The target is the nucleotide-binding universal stress UspA family protein from Pelolinea submarina.

Target sequence: MIEITTYRFCINSNKDLIFHIYTKSIDNYQFNKEVRMFKKILIAFDGSDHSRRAARVAGDMARVQPTSELVLVCVLEPMPAGLGKPYIDNLITEKTREGEILLQQARELIGKDVEVNSELLFGPPAESIMNVATSQNCELIVMGTLGVGGLKGLLVGSQIQKVINLSTVPVLAVK

Starting binder sequence: SKDLMKKLSPALKDLFETQAELLAVIEKQKKNSKDKKKKPDDKDPEFQKAFKKFEKASEIFAKAFLEFYKEANQ

Co-folded model of the target and the binder:
């Protein structure tokens, strides 16, 4: 008989982290089948070195768990207000092409044999990441500690700080 | 496999605890600031200490996770 500790993770409405530990005795065969921590993992990608390493880690984590999947999220800056329709349509087309290149780079880093569902969004990155995480019931958020355009000497990117502040699930920071 | 789970369980607990500690620092900065929407001060030594703990816990957890599940798949 092997005892299993099962974890359930909750953040209540007051942002208190509630940690539930359950112990169950099972045989070795059932133990291997029932140990899956994360069914859906969100990977946020912006093409930075840190997000590239995060994509590899997320790919490896999903690949080693049976029937887990990745939600790949790329968030592009919002469109400027006040542009006329011909100019805004051209800018959307150009930015969408850039976003599709980012998604392809992320898929290559994630690797094969992983179920990946991609989201390309325009908006504020941290809020968009959290909206996708909530709507798709993601159980883990993986992201780099710095993003594209990080300043020299900066230790922590602004988006991961915002995600930690907003998140109701564990956040895995990849340096 | 039992030895790897003994590493994985504490590593996951540490990830949650350091995330909660970091969130507490963020909330403390909001409480001390007159602008409640101001983002965290990442130059603050208390914030940097909490974030480094969280970042290290992330590294340890990812490694333990991969070691455990790679062995479980053998």
């Amino acid at each position: 008989m092997i005892e299993i500790t099962t974890y359930r993770f909750c953040i209540n409405s007051n942002k208190d982290l509630i940690f539930h530990i359950y112990t169950k005795s099972i045989d070795n065969y059932q133990f291997n089948k029932e140990v899956r921590m994360f069914k859906k993992i969100l990977i946020a990608f912006d093409g930075s070195d840190h997000s590239r390493r995060a994509a590899r880690v997320a790919g490896d984590m999903a690949r080693v768990q049976p029937t887990s999947e990745l939600v790949l999220v790329c968030v592009l800056e919002p469109m400027p207000a006040g542009l006329g329709k011909p100019y805004i349509d051209n800018l959307i087309t150009e930015k969408t092409r850039e976003g599709e290149i980012l998604l392809q780079q992320a898929r290559e880093l994630i690797g094969k044999d992983v179920e990946v569902n991609s989201e390309l969004l325009f908006g504020p990155p941290a809020e968009s990441i959290m909206n996708v995480a909530t709507s798709q019931n993601c159980e883990l958020i993986v992201m780099g500690t710095l993003g594209v355009g990080g300043l020299k000497g900066l230790l922590v990117g602004s988006q991961i700080q915002k995600v930690i502040n907003l998140s109701t699930v564990p956040v895995l920071a990849v340096k | 496999s039992k030895d790897l789970m003994k590493k994985l369980s504490p590593a996951l607990k540490d990830l949650f605890e350091t995330q909660a500690e970091l969130l507490a620092v963020i909330e403390k900065q909001k409480k001390n600031s007159k602008d409640k929407k101001k983002k965290p001060d990442d130059k603050d030594p208390e914030f940097q200490k909490a974030f480094k703990k969280f970042e290290k816990a992330s590294e340890i957890f990812a490694k333990a996770f991969l070691e455990f599940y790679k062995e479980a798949n053998q």

Every structure and every effect on binding described here is a computational prediction, not a measurement.

The first trial makes the edit F51H in the binder's second helix, where F51 rests against target T145 and V156. Introduce F51H and what you get is a steep decline in predicted binding. The variant cannot be placed on the target with confidence, so there are no new contacts to read. Histidine keeps a flat ring but is smaller and more polar, which probably suits the valine surface poorly.

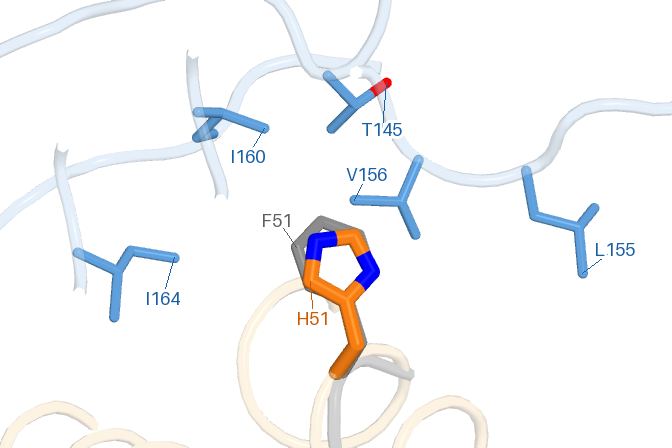
F51H laid onto the parent's pose near target T145, V156 and I160, with the old side chain gray, the new one orange and target residues blue. These views use one predicted model apiece and draw its polar contacts as dashes; the discussion ignores those that don't recur across predictions.

F51M replaces the same ring, which covers target T145 and V156, with a flexible hydrophobic chain. Scored against the parent sequence, the variant is predicted to bind far worse. The methionine only grazes target T145 and I160, and contacts shift as far away as the start of the first helix. Being greasy seems not to be enough here; the breadth and rigidity of the phenyl ring probably matter too.

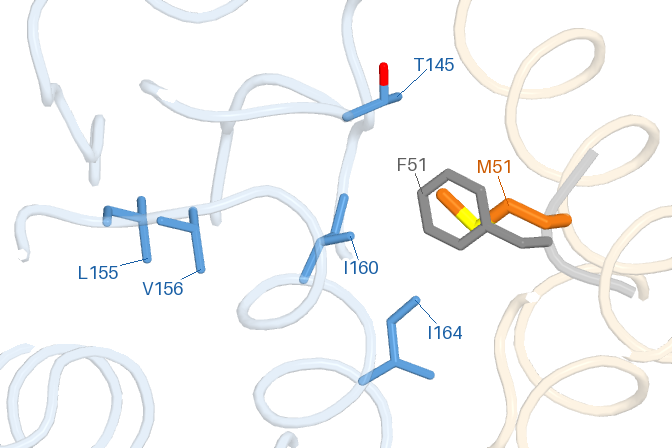
F51M beside target T145, V156 and I160.

One turn back, binder F47 lies against target V156 and Q161, and the next trial changes it to isoleucine. If the binder takes on F47I, its engagement with the target will likely be severely impaired. The isoleucine holds no lasting contact, and the hydrogen bond from binder K30 to target N165 also goes. A shorter, branched side chain apparently cannot span the gap that the ring fills.

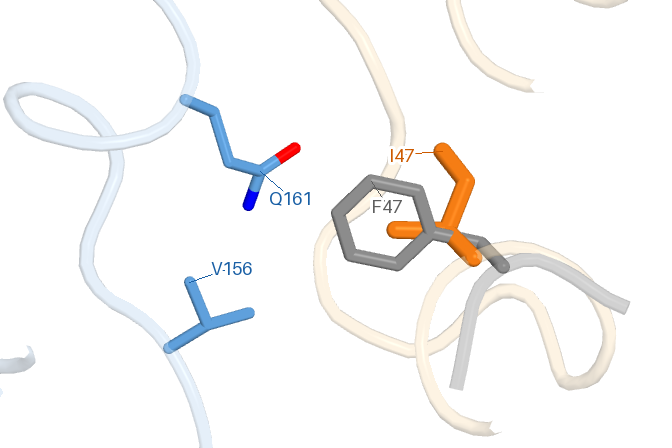
F47I with target V156 and Q161.

S58G removes a small side chain from the middle of the second helix. S58 sits against L172 and A173 in a target strand and hydrogen-bonds to the A173 backbone. As far as predicted binding goes, S58G is detrimental. Glycine just brushes target L172, and the hydrogen bond is gone. That loss is the simplest explanation, though glycine also tends to loosen a helix.

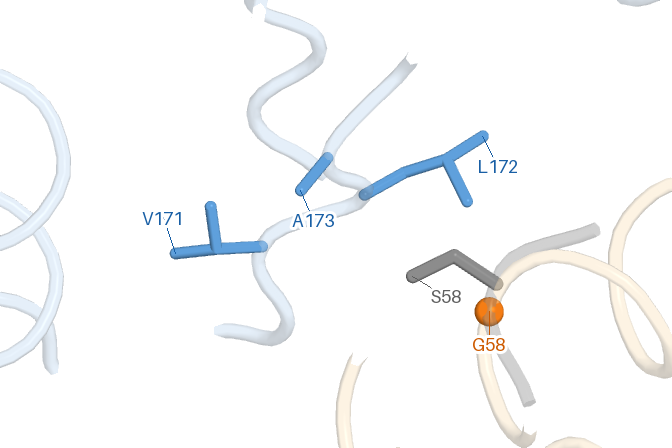
S58G next to target V171, L172 and A173.

Further along, binder L66 meets a target helix at D60, M61 and V64, and this trial tests L66N. The substitution brings a large drop in predicted binding. Asparagine stays near the same residues but hardly engages them, while binder L8 and L12 lose touch with target M37. A short polar amide is presumably a poor replacement for leucine against methionine and valine.

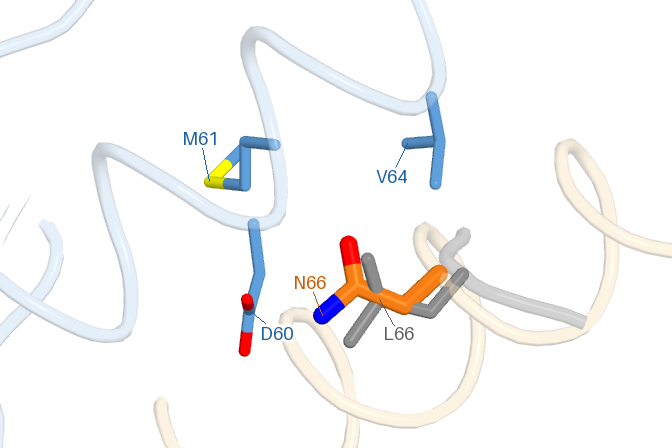
L66N facing target D60, M61 and V64.

K30Y changes a lysine in the first helix that hydrogen-bonds to target N165. Set against the parent sequence, its modelled binding is judged much worse. Tyrosine finds no stable partner, and binder L8 and F61 come away from target M37. A flexible lysine can probably reach the asparagine where a stiff ring cannot, although one hydrogen bond hardly explains so large an effect.

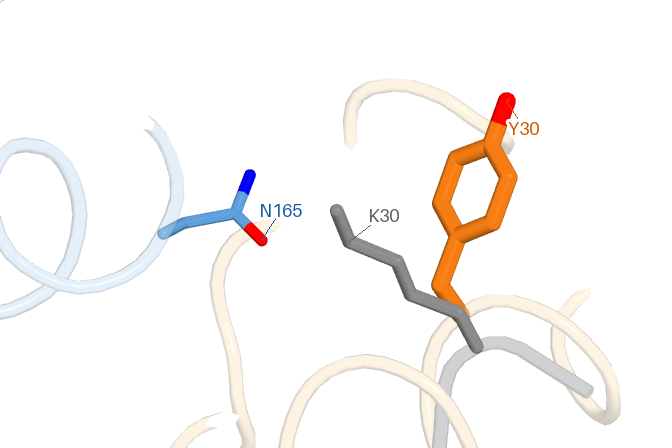
K30Y and target N165.

With S58N, a larger polar group replaces the serine that touches target L172 and bonds to the backbone of A173. A binder carrying this edit is expected to engage the target far more weakly. No reliable pose emerges. Asparagine can make hydrogen bonds, so the likely trouble is size and geometry: the helix runs close to the strand here, leaving little room beyond a hydroxyl.

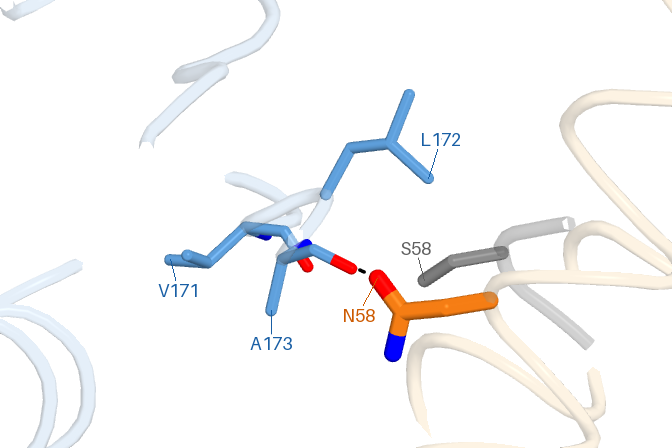
S58N beside target V171, L172 and A173.

E55K reverses the charge of a second-helix residue that lies against target K175. For predicted binding, the edit is strongly detrimental. The model no longer settles on a trustworthy complex. The starting glutamate shows no salt bridge, but it does put a negative charge near the target lysine, and a positive one there would plausibly be repelled.

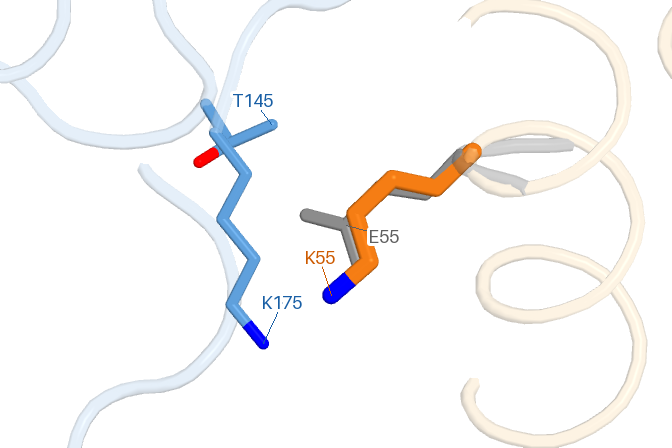
E55K laid onto the parent's pose near target T145 and K175.

The next trial combines L12I, Q19I and F65E. Binder L12 touches target Y7, F9 and M37; binder Q19 lies on target P170 and V171 and hydrogen-bonds to the backbone of V169 and V171; and binder F65 nestles among target M37, F38, M61, V64 and Q65. Introduce all three and predicted binding falls sharply. With no dependable pose, the blame cannot be divided. Isoleucine cannot make the glutamine's hydrogen bonds, and glutamate puts a charge into a largely hydrophobic pocket, so either might be enough.

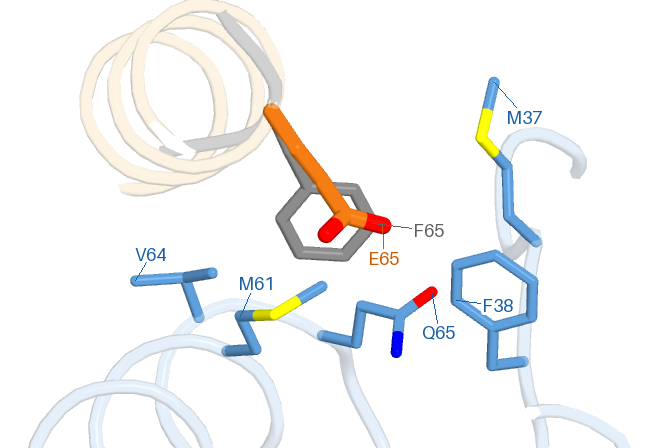
F65E laid onto the parent's pose among target M37, F38, M61, V64 and Q65.

S9D, L12D and K70R also come as a set. Binder S9 touches and hydrogen-bonds to target Y7, binder L12 sits on target Y7, F9 and M37, and binder K70 leans on target V64. Compared with the parent sequence, this variant is predicted to bind worse. The binder shifts on the target: D9 skims target K33, D12 forms a salt bridge with target R36, and R70 forms one with target D60. Meanwhile binder L8 and F61 lose target M37, and binder F16 loses target F9. The new charge pairs seem not to repay the lost hydrophobic packing, though no edit is isolated.

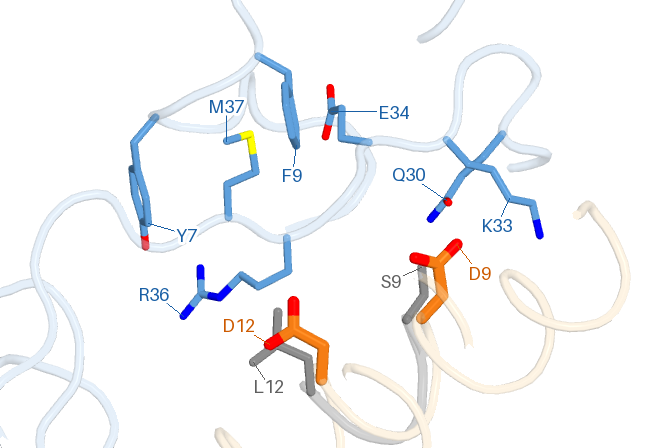
L12D and S9D with target Y7, F9, K33, R36 and M37.

Another trial brings together Q19D, I26T and L66F. Binder Q19 bonds to the target backbone at V169 and V171, binder I26 lightly touches target Q161, I164 and N165, and binder L66 covers target D60, M61 and V64. If the binder takes on these edits, its engagement will likely be greatly weakened. Its position on the target becomes uncertain. Aspartate is shorter than glutamine and cannot donate a hydrogen bond to a backbone carbonyl, which makes Q19D a suspect, but crowding by F66 or the smaller, more polar T26 could also contribute.

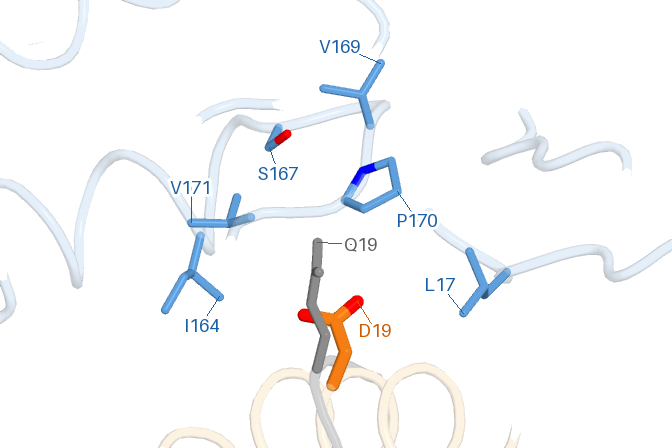
Q19D laid onto the parent's pose near target V169, P170 and V171.

F51Q puts an amide in place of the ring on target T145 and V156. In the prediction it is highly detrimental to binding. Glutamine makes only glancing contact with target L155, V156 and Q161, and the bond from binder K30 to target N165 is lost. Taken with histidine and methionine, this suggests that the site needs both the shape and the nonpolar face of phenylalanine.

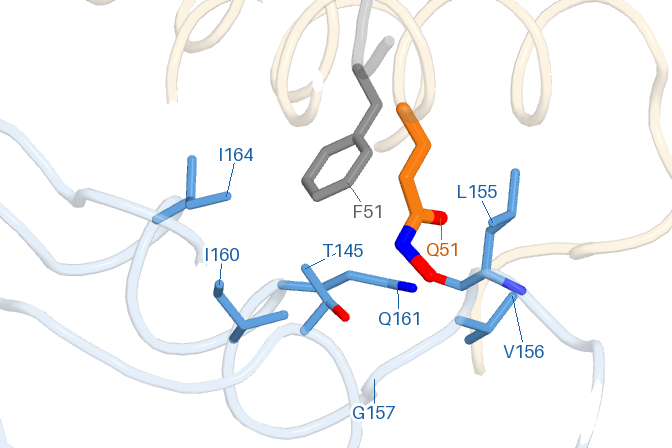
F51Q near target T145, L155, V156 and Q161.

L12D, F65L and Y69F are tried together. Binder L12 contacts target Y7, F9 and M37, and binder F65 fills the pocket around target F38 and M61. Binder Y69 lies on target V35, V64 and Q65 and hydrogen-bonds to the M37 backbone. The result is a major decline in predicted binding. There is no credible pose to inspect. All three original residues reach target M37, so a new charge, a smaller pocket residue and a missing hydroxyl all land on one patch, and their effects cannot be separated.

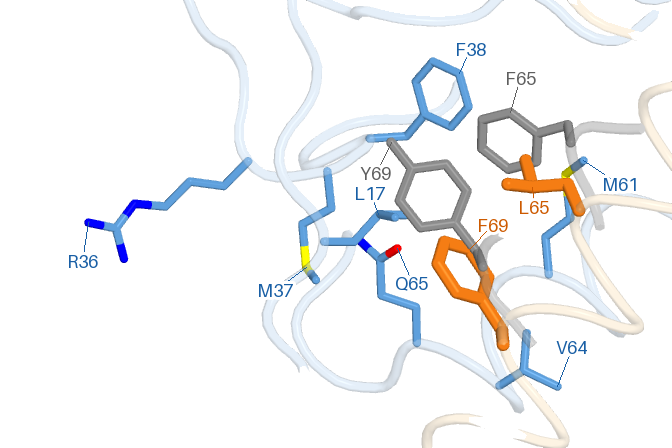
Y69F and F65L with target R36, M37, F38, M61, V64 and Q65.

S58D places a carboxylate where serine meets target L172 and the A173 backbone. Against the parent sequence, its computed binding is rated far worse. The complex cannot be modelled with confidence. Aspartate probably shares asparagine's problem of size and adds a charge that is costly to bury. Both fare worse than glycine, which suggests that overfilling this spot hurts more than leaving it empty.

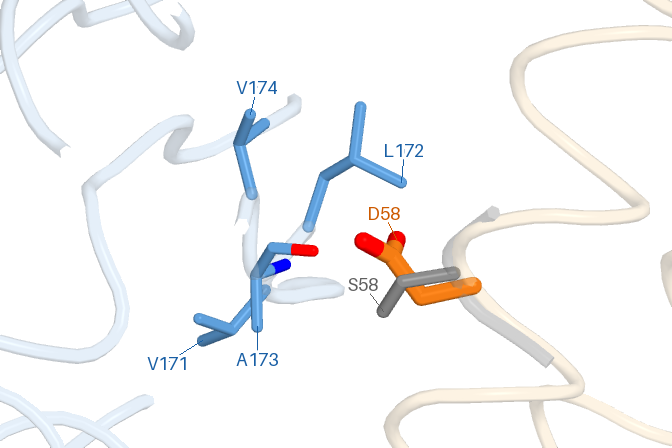
S58D laid onto the parent's pose along target V171 to V174.

L12F enlarges the first-helix leucine that touches target Y7, F9 and M37. If the binder takes on L12F, its engagement with the target will likely be enhanced. The ring keeps target M37 and reaches F38 and P170, trading away Y7 and F9, while binder S9 and F16 also give up packing on those two residues. Phenylalanine appears to bridge the hydrophobic surface between two target loops better than leucine does. The L12F variant becomes the parent sequence.

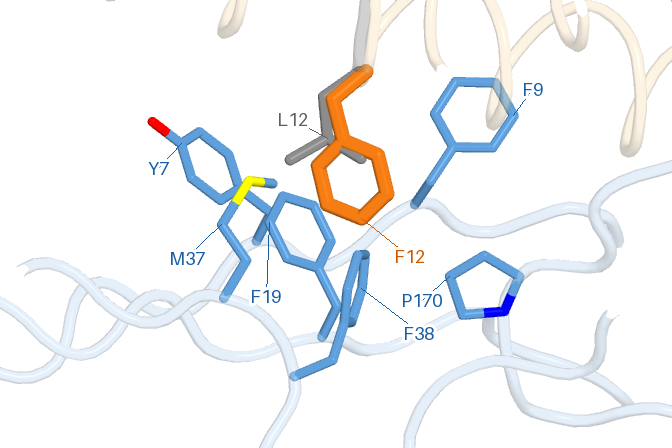
L12F among target Y7, F9, M37, F38 and P170.

On this background, F61N replaces a second-helix ring that also rests on target M37 and F38. As far as predicted binding goes, it is severely detrimental. No convincing placement is found. A small polar side chain would presumably leave a hole in the cluster that binder F12, F61 and F65 form around those target residues.

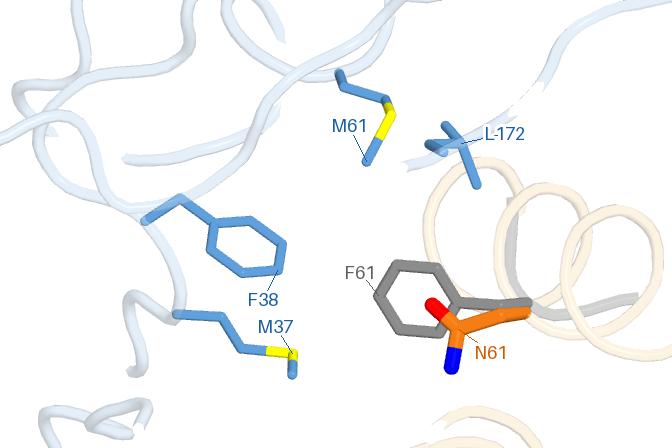
F61N laid onto the parent's pose near target M37, F38, M61 and L172.

The next set is K2W, Q19L and L23V. Binder K2 has no regular contact with the target, binder Q19 bonds to the backbone of target V169 and V171, and binder L23 touches target N165. Make these edits and what you get is a large loss of predicted binding. The pose is too uncertain to interpret. Every variant lacking Q19 has behaved this way, which points to its hydrogen bonds, but each carries other edits, so the case is circumstantial.

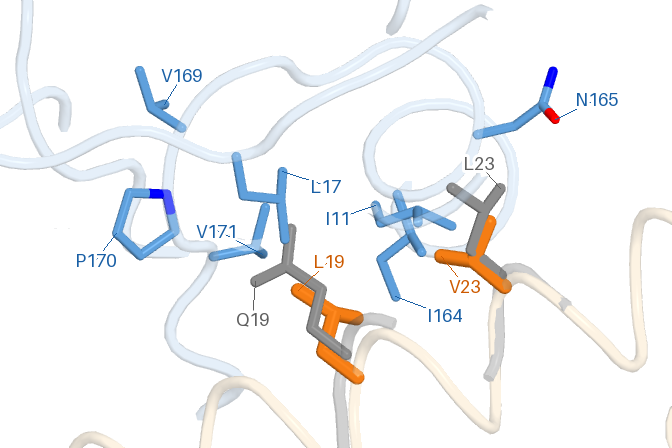
Q19L and L23V laid onto the parent's pose near target I164, N165, V169 and V171.

E27K, P40F and Y69F then go in together. In the parent sequence, E27 only skims target N165, and P40, in the loop between the helices, touches target Q161. Binder Y69 lies on target M37, V64 and Q65 and hydrogen-bonds to the backbone of V35 and M37. Scored against that parent, the variant is predicted to bind better. K27 remains marginal, F40 keeps target Q161, and F69 exchanges the hydrogen bonds for broader packing that adds target V35 and R36. Binder L23, I26 and A72 pick up target I164, Q161 and V35, respectively, while binder F16 loses target P170 and binder K30 loses its bond to target N165. Wider packing may explain the gain, but no single edit can claim it. Y69F is evidently tolerable in this company, which shifts suspicion for the earlier combination toward L12D and F65L. All three edits are kept.

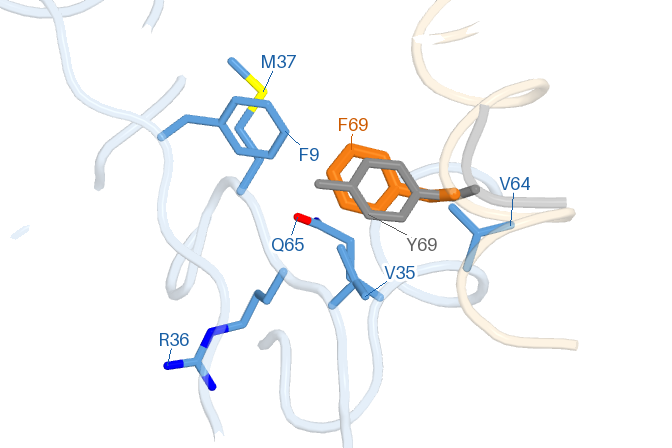
Y69F with target V35, R36, M37, V64 and Q65, the old binder laid onto the new pose.

The best design of the run therefore carries L12F, E27K, P40F and Y69F. It is predicted to bind better than the starting design, with a confidently modelled interface.

Final binder sequence: SKDLMKKLSPAFKDLFETQAELLAVIKKQKKNSKDKKKKFDDKDPEFQKAFKKFEKASEIFAKAFLEFFKEANQ

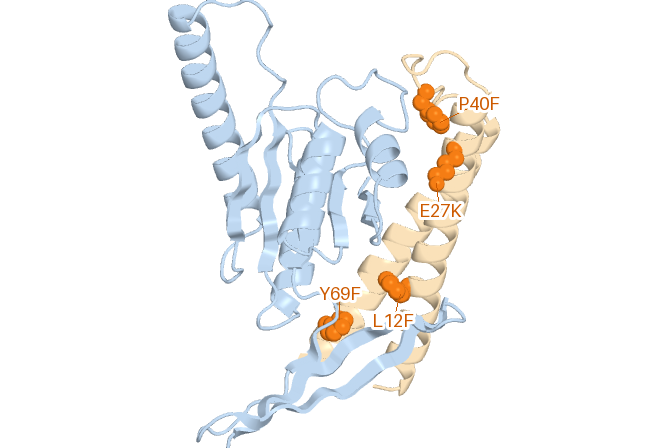
The whole final complex, with the target pale blue, the binder pale orange and the side chains that differ from the start as orange spheres.

What the predictions favor against this target is broad hydrophobic packing at both ends of the second helix. At one end, binder F12, F61, F65 and F69 gather around target M37, with L66 alongside on target M61 and V64. At the other, binder F47 and F51 cover target V156, and F54, never varied, lies nearby on target I164, V171 and A173. Single edits support phenylalanine at binder positions 12, 47, 51 and 61 and leucine at 66, whereas the evidence for F40, F65 and F69 comes only from combinations.

Between these patches, the predictions favor small or precisely placed polar groups on the target's backbone: serine at binder position 58 for target A173 and, less certainly, glutamine at 19 for target V169 and V171. They also prefer glutamate to lysine at binder position 55, beside target K175, and lysine to tyrosine at 30, although that lysine's hydrogen bond does not survive in the final design. The changes to avoid are shrinking the aromatic anchors, putting polar or charged groups on the hydrophobic patches, crowding position 58, and giving up packing for salt bridges at the rim.